# Designing an antibody Fv against a helix-turn-helix domain-containing protein

Target (residues unprefixed): MARINLDSNDYLGAKEAAVIWGKNEAYVRNSIRQSPKKWPKGSYRLFDNRQIVVTVEGMESATGEPDPRKNKTAAN

Starting Fv (heavy chain H:, light chain L:, each numbered sequentially): VH: EVQLEQSGAELMKPGASVKISCKATGYTFTDYIIEWIKQRPGHSLEWIGEINISNGNTYYNEKVKGKVTFTADASSNTAYMQLSSLTSEDSAVYYCARFGLLDHYWGQGTTLTVSS VL: DIELTQSPATLSVTPGDSVSLSCRASQSVDKYLHWYQQKSHESPRLLIKYASELESGIPSRFSGSGSGTDFTLSINSVETEDFGVYFCQQGWDLPFTFGGGTKLDIK

Structure prediction before any mutation:
Amino acid sequence: MARINLDSNDYLGAKEAAVIWGKNEAYVRNSIRQSPKKWPKGSYRLFDNRQIVVTVEGMESATGEPDPRKNKTAAN
Amino acid sequence: EVQLEQSGAELMKPGASVKISCKATGYTFTDYIIEWIKQRPGHSLEWIGEINISNGNTYYNEKVKGKVTFTADASSNTAYMQLSSLTSEDSAVYYCARFGLLDHYWGQGTTLTVSS
Amino acid sequence: DIELTQSPATLSVTPGDSVSLSCRASQSVDKYLHWYQQKSHESPRLLIKYASELESGIPSRFSGSGSGTDFTLSINSVETEDFGVYFCQQGWDLPFTFGGGTKLDIK
């Protein structure tokens, strides 16, 4: 049985994820609404009708950009 | 409470241009996308396109290429759609809307009549 | 563009009847299919989101089912206030598209 580890760096709040990838804070919600097919099944969930949690896989697929935290070269 | 309030009915001559406004209240305007939808009398709804207020990006349905332009004014929380070179086929009710992940909000509609 | 085909074009029913309205997509839209009701001279009203989720404030006699390409809106025991036109809309891929509508006439 696979267990979810909430201490993992693989789960991010939408605003935090957007900032990490260098997008505006509304990016995640707007991307899901505009292009849901870019978000793999299970890569995001809406909680309490307001809070969005995403996976790193979801962000990489939707943006087409790898997780910036894995590459610490010269990034701002 | 989220509200989208559109400008009033317009009666226009062929060849003119018109600008329809959509004022948003009850939410952070600059965080969302505004949709524009056309409905001719007795017809279905046609999605015209959208403007992502958070980054200024626009998407237009190919069917309206060269006909419409979307803009927004963050200081007045207002989105605009301009239609150019009007013809009788532009006579319709035009809606602005905010399609969210859970909540969809529609303006009351703006009736445009183009007659010679 | 993803084409949505609604059938039938018109239904005439007696209050109390139960009905089903069909929406078929030209390609899969997964669960990103929404249903609207529109009454004369009004803005569309969202009824069902994501194929089967009832919008807050909508009577429970409305329900939705389906995924992929075939979707159904059901009304159990139609009431006179249900008169109007019903549209499906896909939110899967741009440009977003609407079906042609089903007009529900109440005798």
């Amino acid at each position: 049985m696979a267990r979810i580890n909430l201490d993992s760096n693989d789960y991010l709040g939408a605003k935090e994820a957007a900032v990490i990838w260098g997008k505006n804070e509304a990016y995640v919600r707007n991307s899901i609404r505009q292009s849901p097919k870019k978000w793999p099944k299970g890569s995001y969930r809406l909680f309490d009708n307001r809070q969005i949690v995403v996976t790193v896989e979801g962000m990489e697929s939707a943006t087409g950009e790898p997780d910036p935290r894995k590459n610490k070269t010269a990034a701002n | 409470e989220v509200q989208l309030e559109q400008s009033g009915a317009e009666l226009m001559k062929p060849g003119a241009s018109v600008k329809i406004s959509c004022k948003a209240t009850g939410y952070t305007f600059t965080d969302y996308i505004i949709e524009w939808i056309k409905q001719r009398p007795g017809h279905s709804l046609e999605w015209i396109g959208e403007i992502n207020i958070s980054n200024g990006n626009t998407y237009y349905n190919e069917k309206v290429k060269g006909k419409v332009t979307f803009t927004a004014d963050a200081s007045s929380n207002t989105a605009y759609m301009q239609l150019s070179s009007l013809t009788s086929e532009d006579s319709a009710v035009y809606y602005c809307a905010r399609f969210g992940l859970l909540d969809h909000y529609w303006g009351q509609g703006t009736t445009l009549t183009v007659s010679s | 563009d993803i084409e949505l085909t609604q059938s039938p074009a018109t239904l005439s029913v007696t209050p109390g009847d139960s009905v089903s309205l069909s929406c078929r997509a030209s390609q899969s839209v997964d669960k990103y299919l929404h249903w609207y009701q529109q009454k004369s001279h009004e803005s569309p009203r969202l009824l069902i989101k994501y194929a089967s989720e009832l919008e807050s404030g909508i009577p429970s006699r409305f329900s939705g089912s389906g995924s992929g390409t075939d979707f159904t809106l059901s009304i159990n025991s139609v009431e006179t206030e249900d008169f109007g036109v019903y549209f499906c809309q896909q939110g899967w891929d741009l440009p977003f598209t609407f079906g042609g509508g089903t007009k529900l006439d109440i005798k």

All structures and binding outcomes here are computational predictions, not measurements.

## 1. H:Tyr32Phe/L:Asp93Ser

Might this variant be expected to bind the target more poorly than its parent, the starting design? Yes, far poorer binding is expected. H:Tyr32 in CDR-H1 packs against Arg29, and L:Asp93 in CDR-L3 forms a salt bridge with Lys37. The variant gives up a hydroxyl and a negative charge, and cannot be placed reliably. Either loss could be responsible.

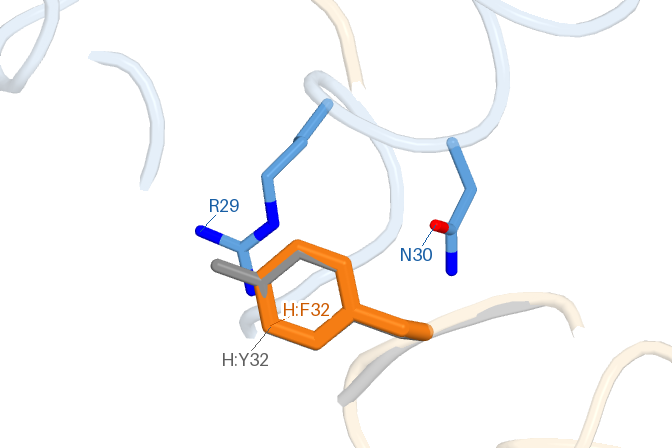
H:Tyr32Phe near Arg29 and Asn30, with the old side chain gray, the new one orange and target residues blue. In every panel, a dashed line is a polar contact in that particular model; some don't hold up in repeat predictions, and the text doesn't count them.

## 2. H:Tyr32Phe/H:Leu101Asp

Does this pair render the binder less effective in the model? Yes, far less effective. H:Leu101 in CDR-H3 nestles against Arg29, Ile32, Arg33 and Ile52, and the variant has no dependable bound structure. Burying a carboxylate there is probably costly, though H:Tyr32Phe may also contribute.

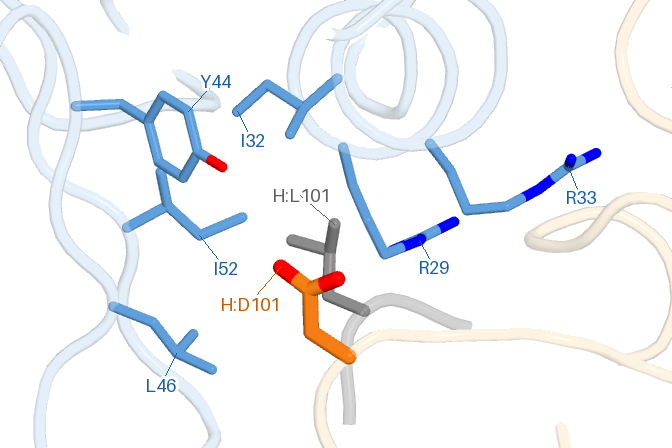
H:Leu101Asp overlaid on the parent's pose, with Arg29, Ile32, Arg33, Tyr44, Leu46 and Ile52.

## 3. H:Ile33Val

Can H:Ile33Val out-bind the parent in the prediction? No, it falls far short. H:Ile33 in CDR-H1 rests against Asn30 and Gln34 on a target helix. Valine is only one carbon smaller, yet no convincing complex emerges, suggesting that isoleucine's full reach matters.

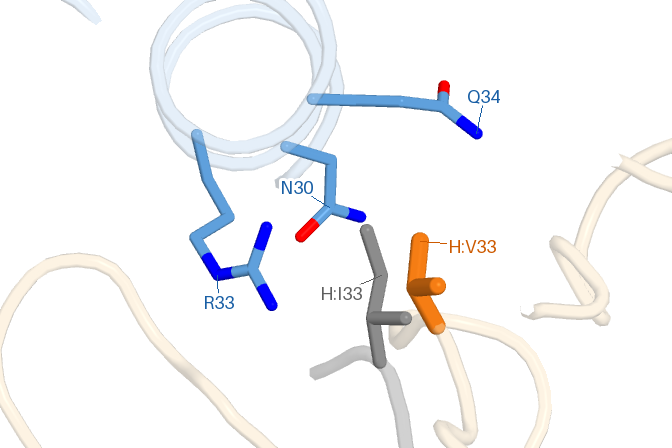
H:Ile33Val beside Asn30, Arg33 and Gln34.

## 4. H:Ser54Tyr/H:Leu101Ile

Might these substitutions be expected to weaken binding? Yes, severely. H:Ser54 in CDR-H2 hydrogen-bonds to Asn24 in a target loop, where tyrosine may be too bulky. Isoleucine keeps H:101 hydrophobic but branches closer to the backbone, perhaps spoiling the fit. The variant's placement is uncertain, and the two effects cannot be separated.

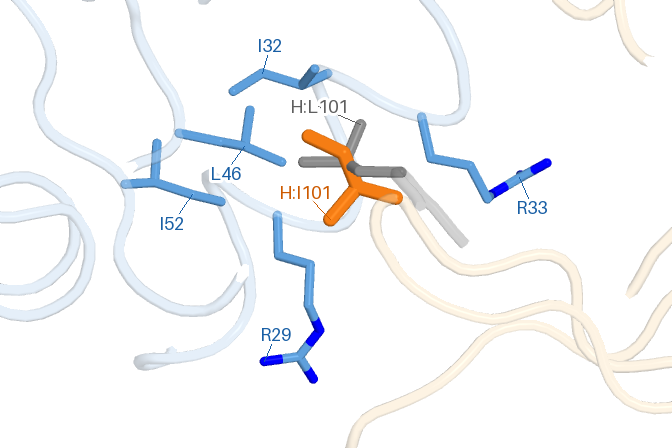
H:Leu101Ile among Arg29, Ile32, Arg33, Leu46 and Ile52.

## 5. H:Ile33Val/L:Gly91Asp

Does this combination make the binder less effective, as modelled? Yes, much less. L:Gly91 in CDR-L3 only grazes Arg33 and Pro36. Aspartate could in principle pair with that arginine, but no reliable complex forms. Since H:Ile33Val is already damaging alone, this shows only that aspartate does not rescue it.

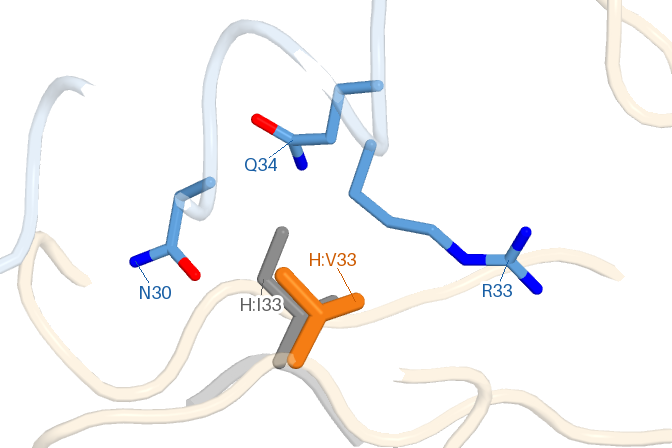
This variant's H:Ile33Val, with Asn30, Arg33 and Gln34.

## 6. H:Asp31Glu/H:Asn52Leu

Is this variant predicted to out-bind the parent? No, it trails far behind. H:Asp31 in CDR-H1 touches Ala26 and makes backbone hydrogen bonds with Arg29 and Asn30, while H:Asn52 in CDR-H2 brushes Asn30 and Gln34. A longer acid might crowd the helix, or leucine might suit its polar neighbors poorly, but there is no trustworthy pose to decide from.

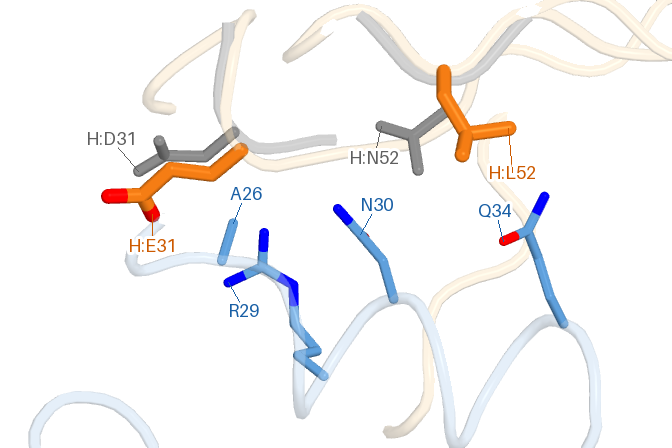
H:Asp31Glu/H:Asn52Leu overlaid on the parent's pose, near Ala26, Arg29, Asn30 and Gln34.

## 7. H:Asp31Tyr/H:Glu35Arg

Might poorer binding be expected from this pair? Yes, far poorer. H:Glu35 in CDR-H1 forms a salt bridge with Arg33, so arginine would turn attraction into repulsion. That plausibly explains why no clear binding mode remains, although a large ring at H:31, close to Ala26, could share the blame.

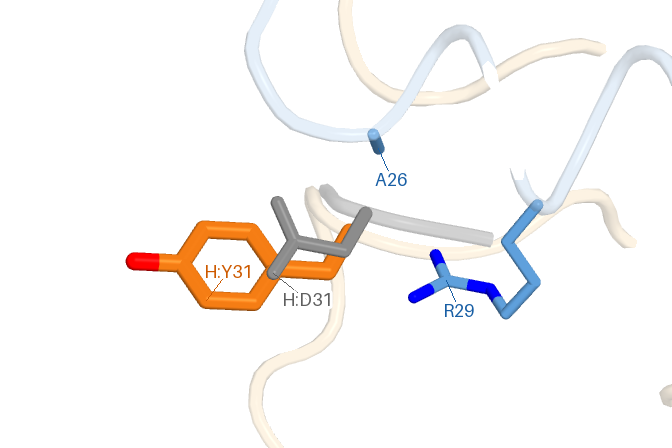
H:Asp31Tyr overlaid on the parent's pose, beside Ala26 and Arg29.

## 8. H:Asn55Asp

Does H:Asn55Asp render the binder less effective? No, it is predicted to be more effective, and becomes the parent. Both side chains at this CDR-H2 position barely reach Asn24, so local contacts do not explain the gain. Elsewhere, L:Asp30 acquires a salt bridge with Lys41, possibly through a small shift in the pose.

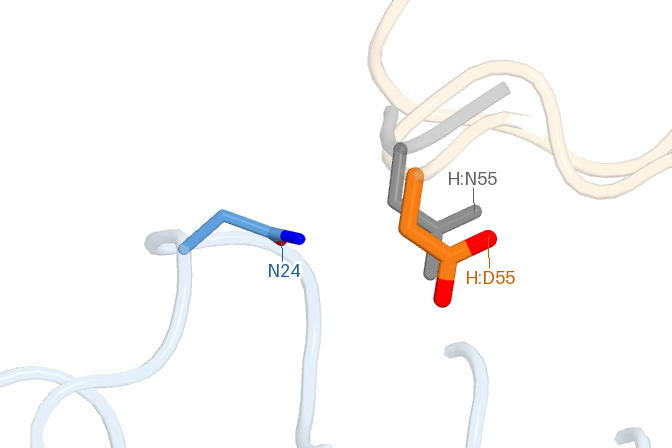
H:Asn55Asp next to Asn24.

## 9. H:Asp31Ser/H:Phe99Arg

Can this variant out-bind its parent in the model? Yes, it can, and both substitutions carry forward. H:Ser31 leaves Ala26 but preserves the backbone hydrogen bonds with Arg29 and Asn30. In CDR-H3, H:Arg99 keeps phenylalanine's backbone bond with Arg33 and packs against it despite their like charges. Meanwhile, H:Ile33 loses contact with Gln34, and L:Phe96 with Arg33. These changes offer no clear reason for the improvement, and neither substitution can be credited alone.

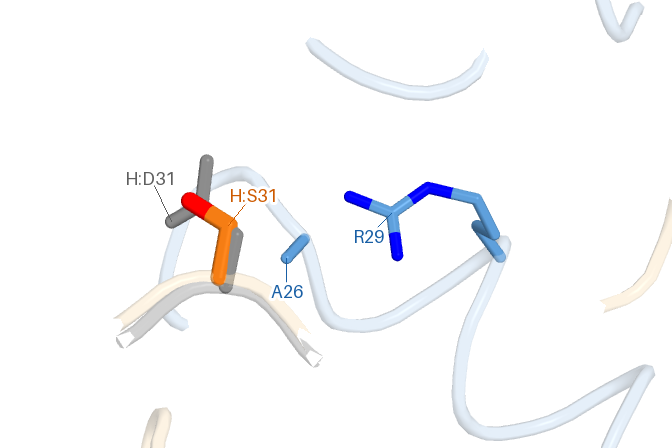
H:Asp31Ser near Ala26 and Arg29.

## 10. H:Ile33Glu

Might H:Ile33Glu be expected to bind more poorly? Yes, by a wide margin. Glutamate still packs against Asn30 and even adds a salt bridge with Arg33. However, H:Glu35 and H:Glu50 already pair with that arginine, so a third acid may cost more in repulsion and lost hydration than it returns. Taken with valine's result, this suggests that both size and hydrophobicity matter here.

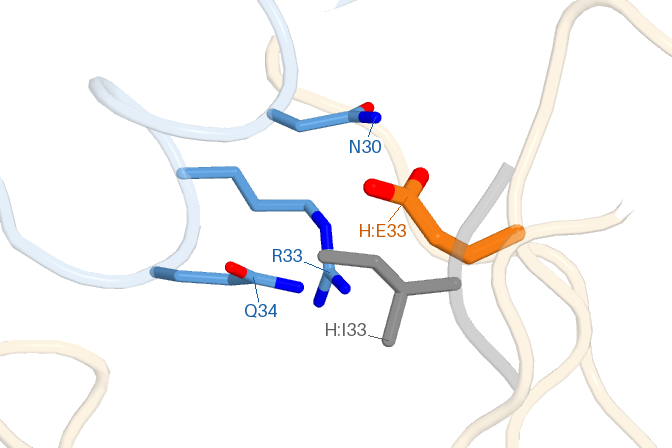
H:Ile33Glu with Asn30, Arg33 and Gln34.

## 11. H:Ile33Glu/H:Glu35Tyr

Do these substitutions reduce the binder's predicted effectiveness? Yes, greatly. They replace the isoleucine against Asn30 with an acid and remove the H:Glu35 salt bridge with Arg33, leaving no credible complex. Moving the charge evidently does not compensate, though H:Ile33Glu is harmful enough alone to obscure tyrosine's effect.

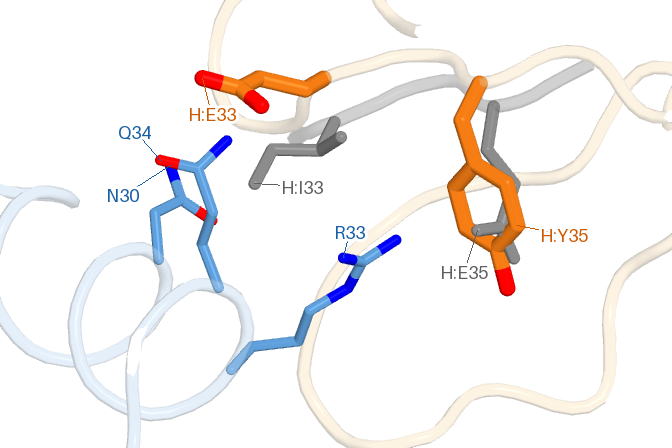
H:Ile33Glu/H:Glu35Tyr overlaid on the parent's pose, around Asn30, Arg33 and Gln34.

## 12. H:Ser54Asp

Can H:Ser54Asp be expected to out-bind the parent? No, it falls short. Aspartate retains serine's hydrogen bond to Asn24 and adds packing there. H:Ile33 also regains Gln34, and the like-charge contact between H:Arg99 and Arg33 disappears. These favorable-looking changes do not explain the decline; perhaps a second negative charge beside H:Asp55 is costly.

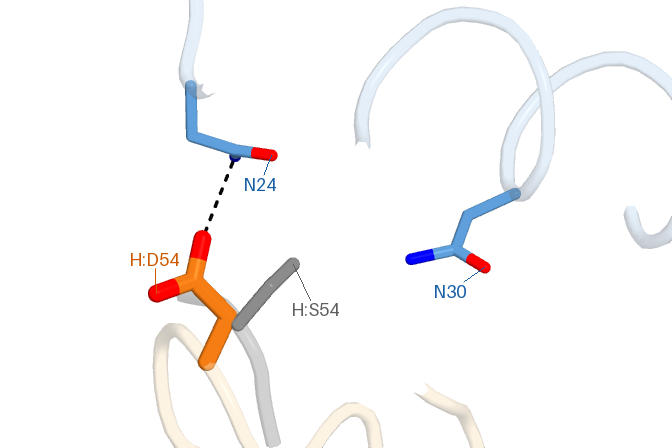
H:Ser54Asp near Asn24 and Asn30.

## 13. H:Leu102Tyr/L:Tyr32Asn

Might this variant be expected to bind more poorly? No; it should bind better, and becomes the parent. H:Leu102 in CDR-H3 packs against Leu46 and Asn49. Tyrosine instead lies against Leu46, Phe47 and Arg50 on the target's strands and hydrogen-bonds to the backbone of Phe47 and Gln51. H:Asp103 gains a salt bridge with Arg50, and H:Ile33 touches Gln34 again.

In CDR-L1, L:Tyr32Asn surrenders a hydrogen bond to Tyr44 and most of its packing on Pro36. The new strand contacts are the likelier source of the gain, but neither substitution is tried alone.

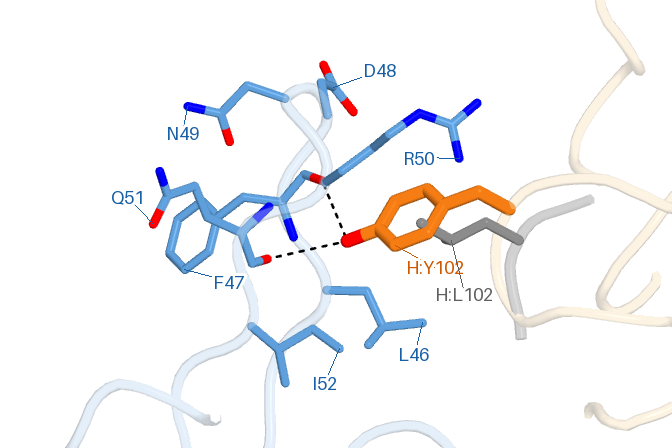
H:Leu102Tyr beside the target segment from Leu46 to Ile52.

## 14. H:Arg99Glu

Does H:Arg99Glu render the binder less effective in the prediction? Yes, far less. H:Arg99 packs against the similarly charged Arg33 and shares a backbone hydrogen bond with it. Glutamate offers the opposite charge, yet the complex no longer models reliably. Phenylalanine and arginine both fit here, so a large, flat group may matter more than charge pairing, especially with two acids already around Arg33.

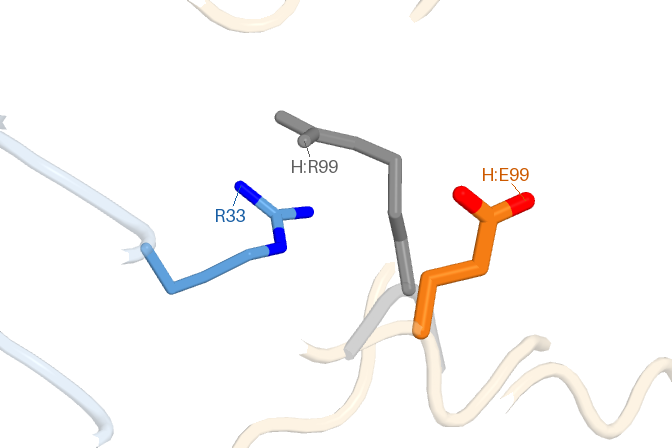
H:Arg99Glu next to Arg33.

## 15. H:Tyr102Trp

Can H:Tyr102Trp out-bind the parent, as modelled? No, it roughly ties, so tyrosine stays. Tryptophan keeps the packing on Leu46 and Arg50 and the hydrogen bond to Phe47's backbone. It adds contacts with Arg29 and Ile52 but loses the packing on Phe47 and the bond to Gln51, an apparently even trade.

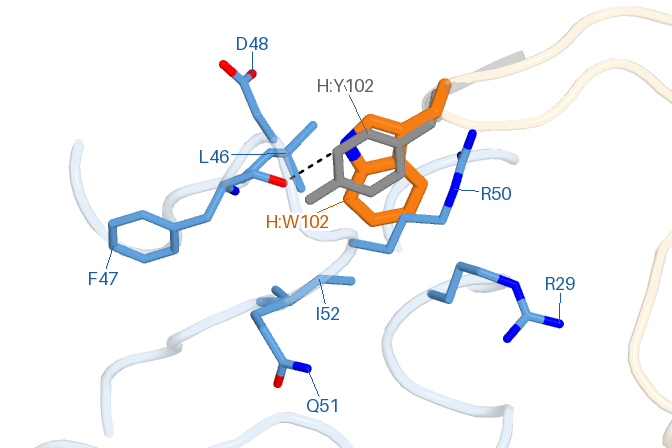
H:Tyr102Trp with Arg29, Leu46, Phe47, Asp48, Arg50, Gln51 and Ile52.

## What the target wants

The best design is variant 13, carrying H:Asp31Ser/H:Asn55Asp/H:Phe99Arg/H:Leu102Tyr/L:Tyr32Asn. It is predicted to bind far better than the starting design, with a confidently modelled interface.

Final sequence: VH: EVQLEQSGAELMKPGASVKISCKATGYTFTSYIIEWIKQRPGHSLEWIGEINISDGNTYYNEKVKGKVTFTADASSNTAYMQLSSLTSEDSAVYYCARRGLYDHYWGQGTTLTVSS VL: DIELTQSPATLSVTPGDSVSLSCRASQSVDKNLHWYQQKSHESPRLLIKYASELESGIPSRFSGSGSGTDFTLSINSVETEDFGVYFCQQGWDLPFTFGGGTKLDIK

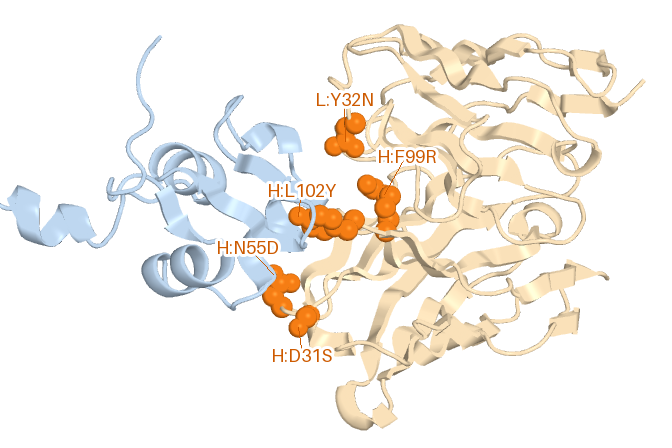
The final complex, with the target pale blue, the binder pale orange and side chains that differ from the start as orange spheres.

The predictions favor surrounding Arg33 with two acids, H:Glu35 and H:Glu50, and with packing from H:Arg99 and H:Leu101. Along the same helix, they favor isoleucine at H:33 against Asn30 and Gln34, while H:Ser31 supplies backbone hydrogen bonds and H:Tyr32 covers Arg29.

On the strands, they favor an aromatic hydrogen-bond donor at H:102, either tyrosine or tryptophan, with H:Asp103 pairing with Arg50. Near Asn24, they prefer a small, neutral serine at H:54 and aspartate at H:55. The light chain contributes L:Trp92 against Pro36 and Lys37, L:Asp93 paired with Lys37, and L:Phe96 against Gln34.

The models argue against shortening H:Ile33 or placing acids at H:33, H:54 or H:99, even where a new contact looks possible. Replacing H:Tyr32, H:Glu35, H:Leu101 or L:Asp93 also looks risky, though that evidence comes only from paired substitutions.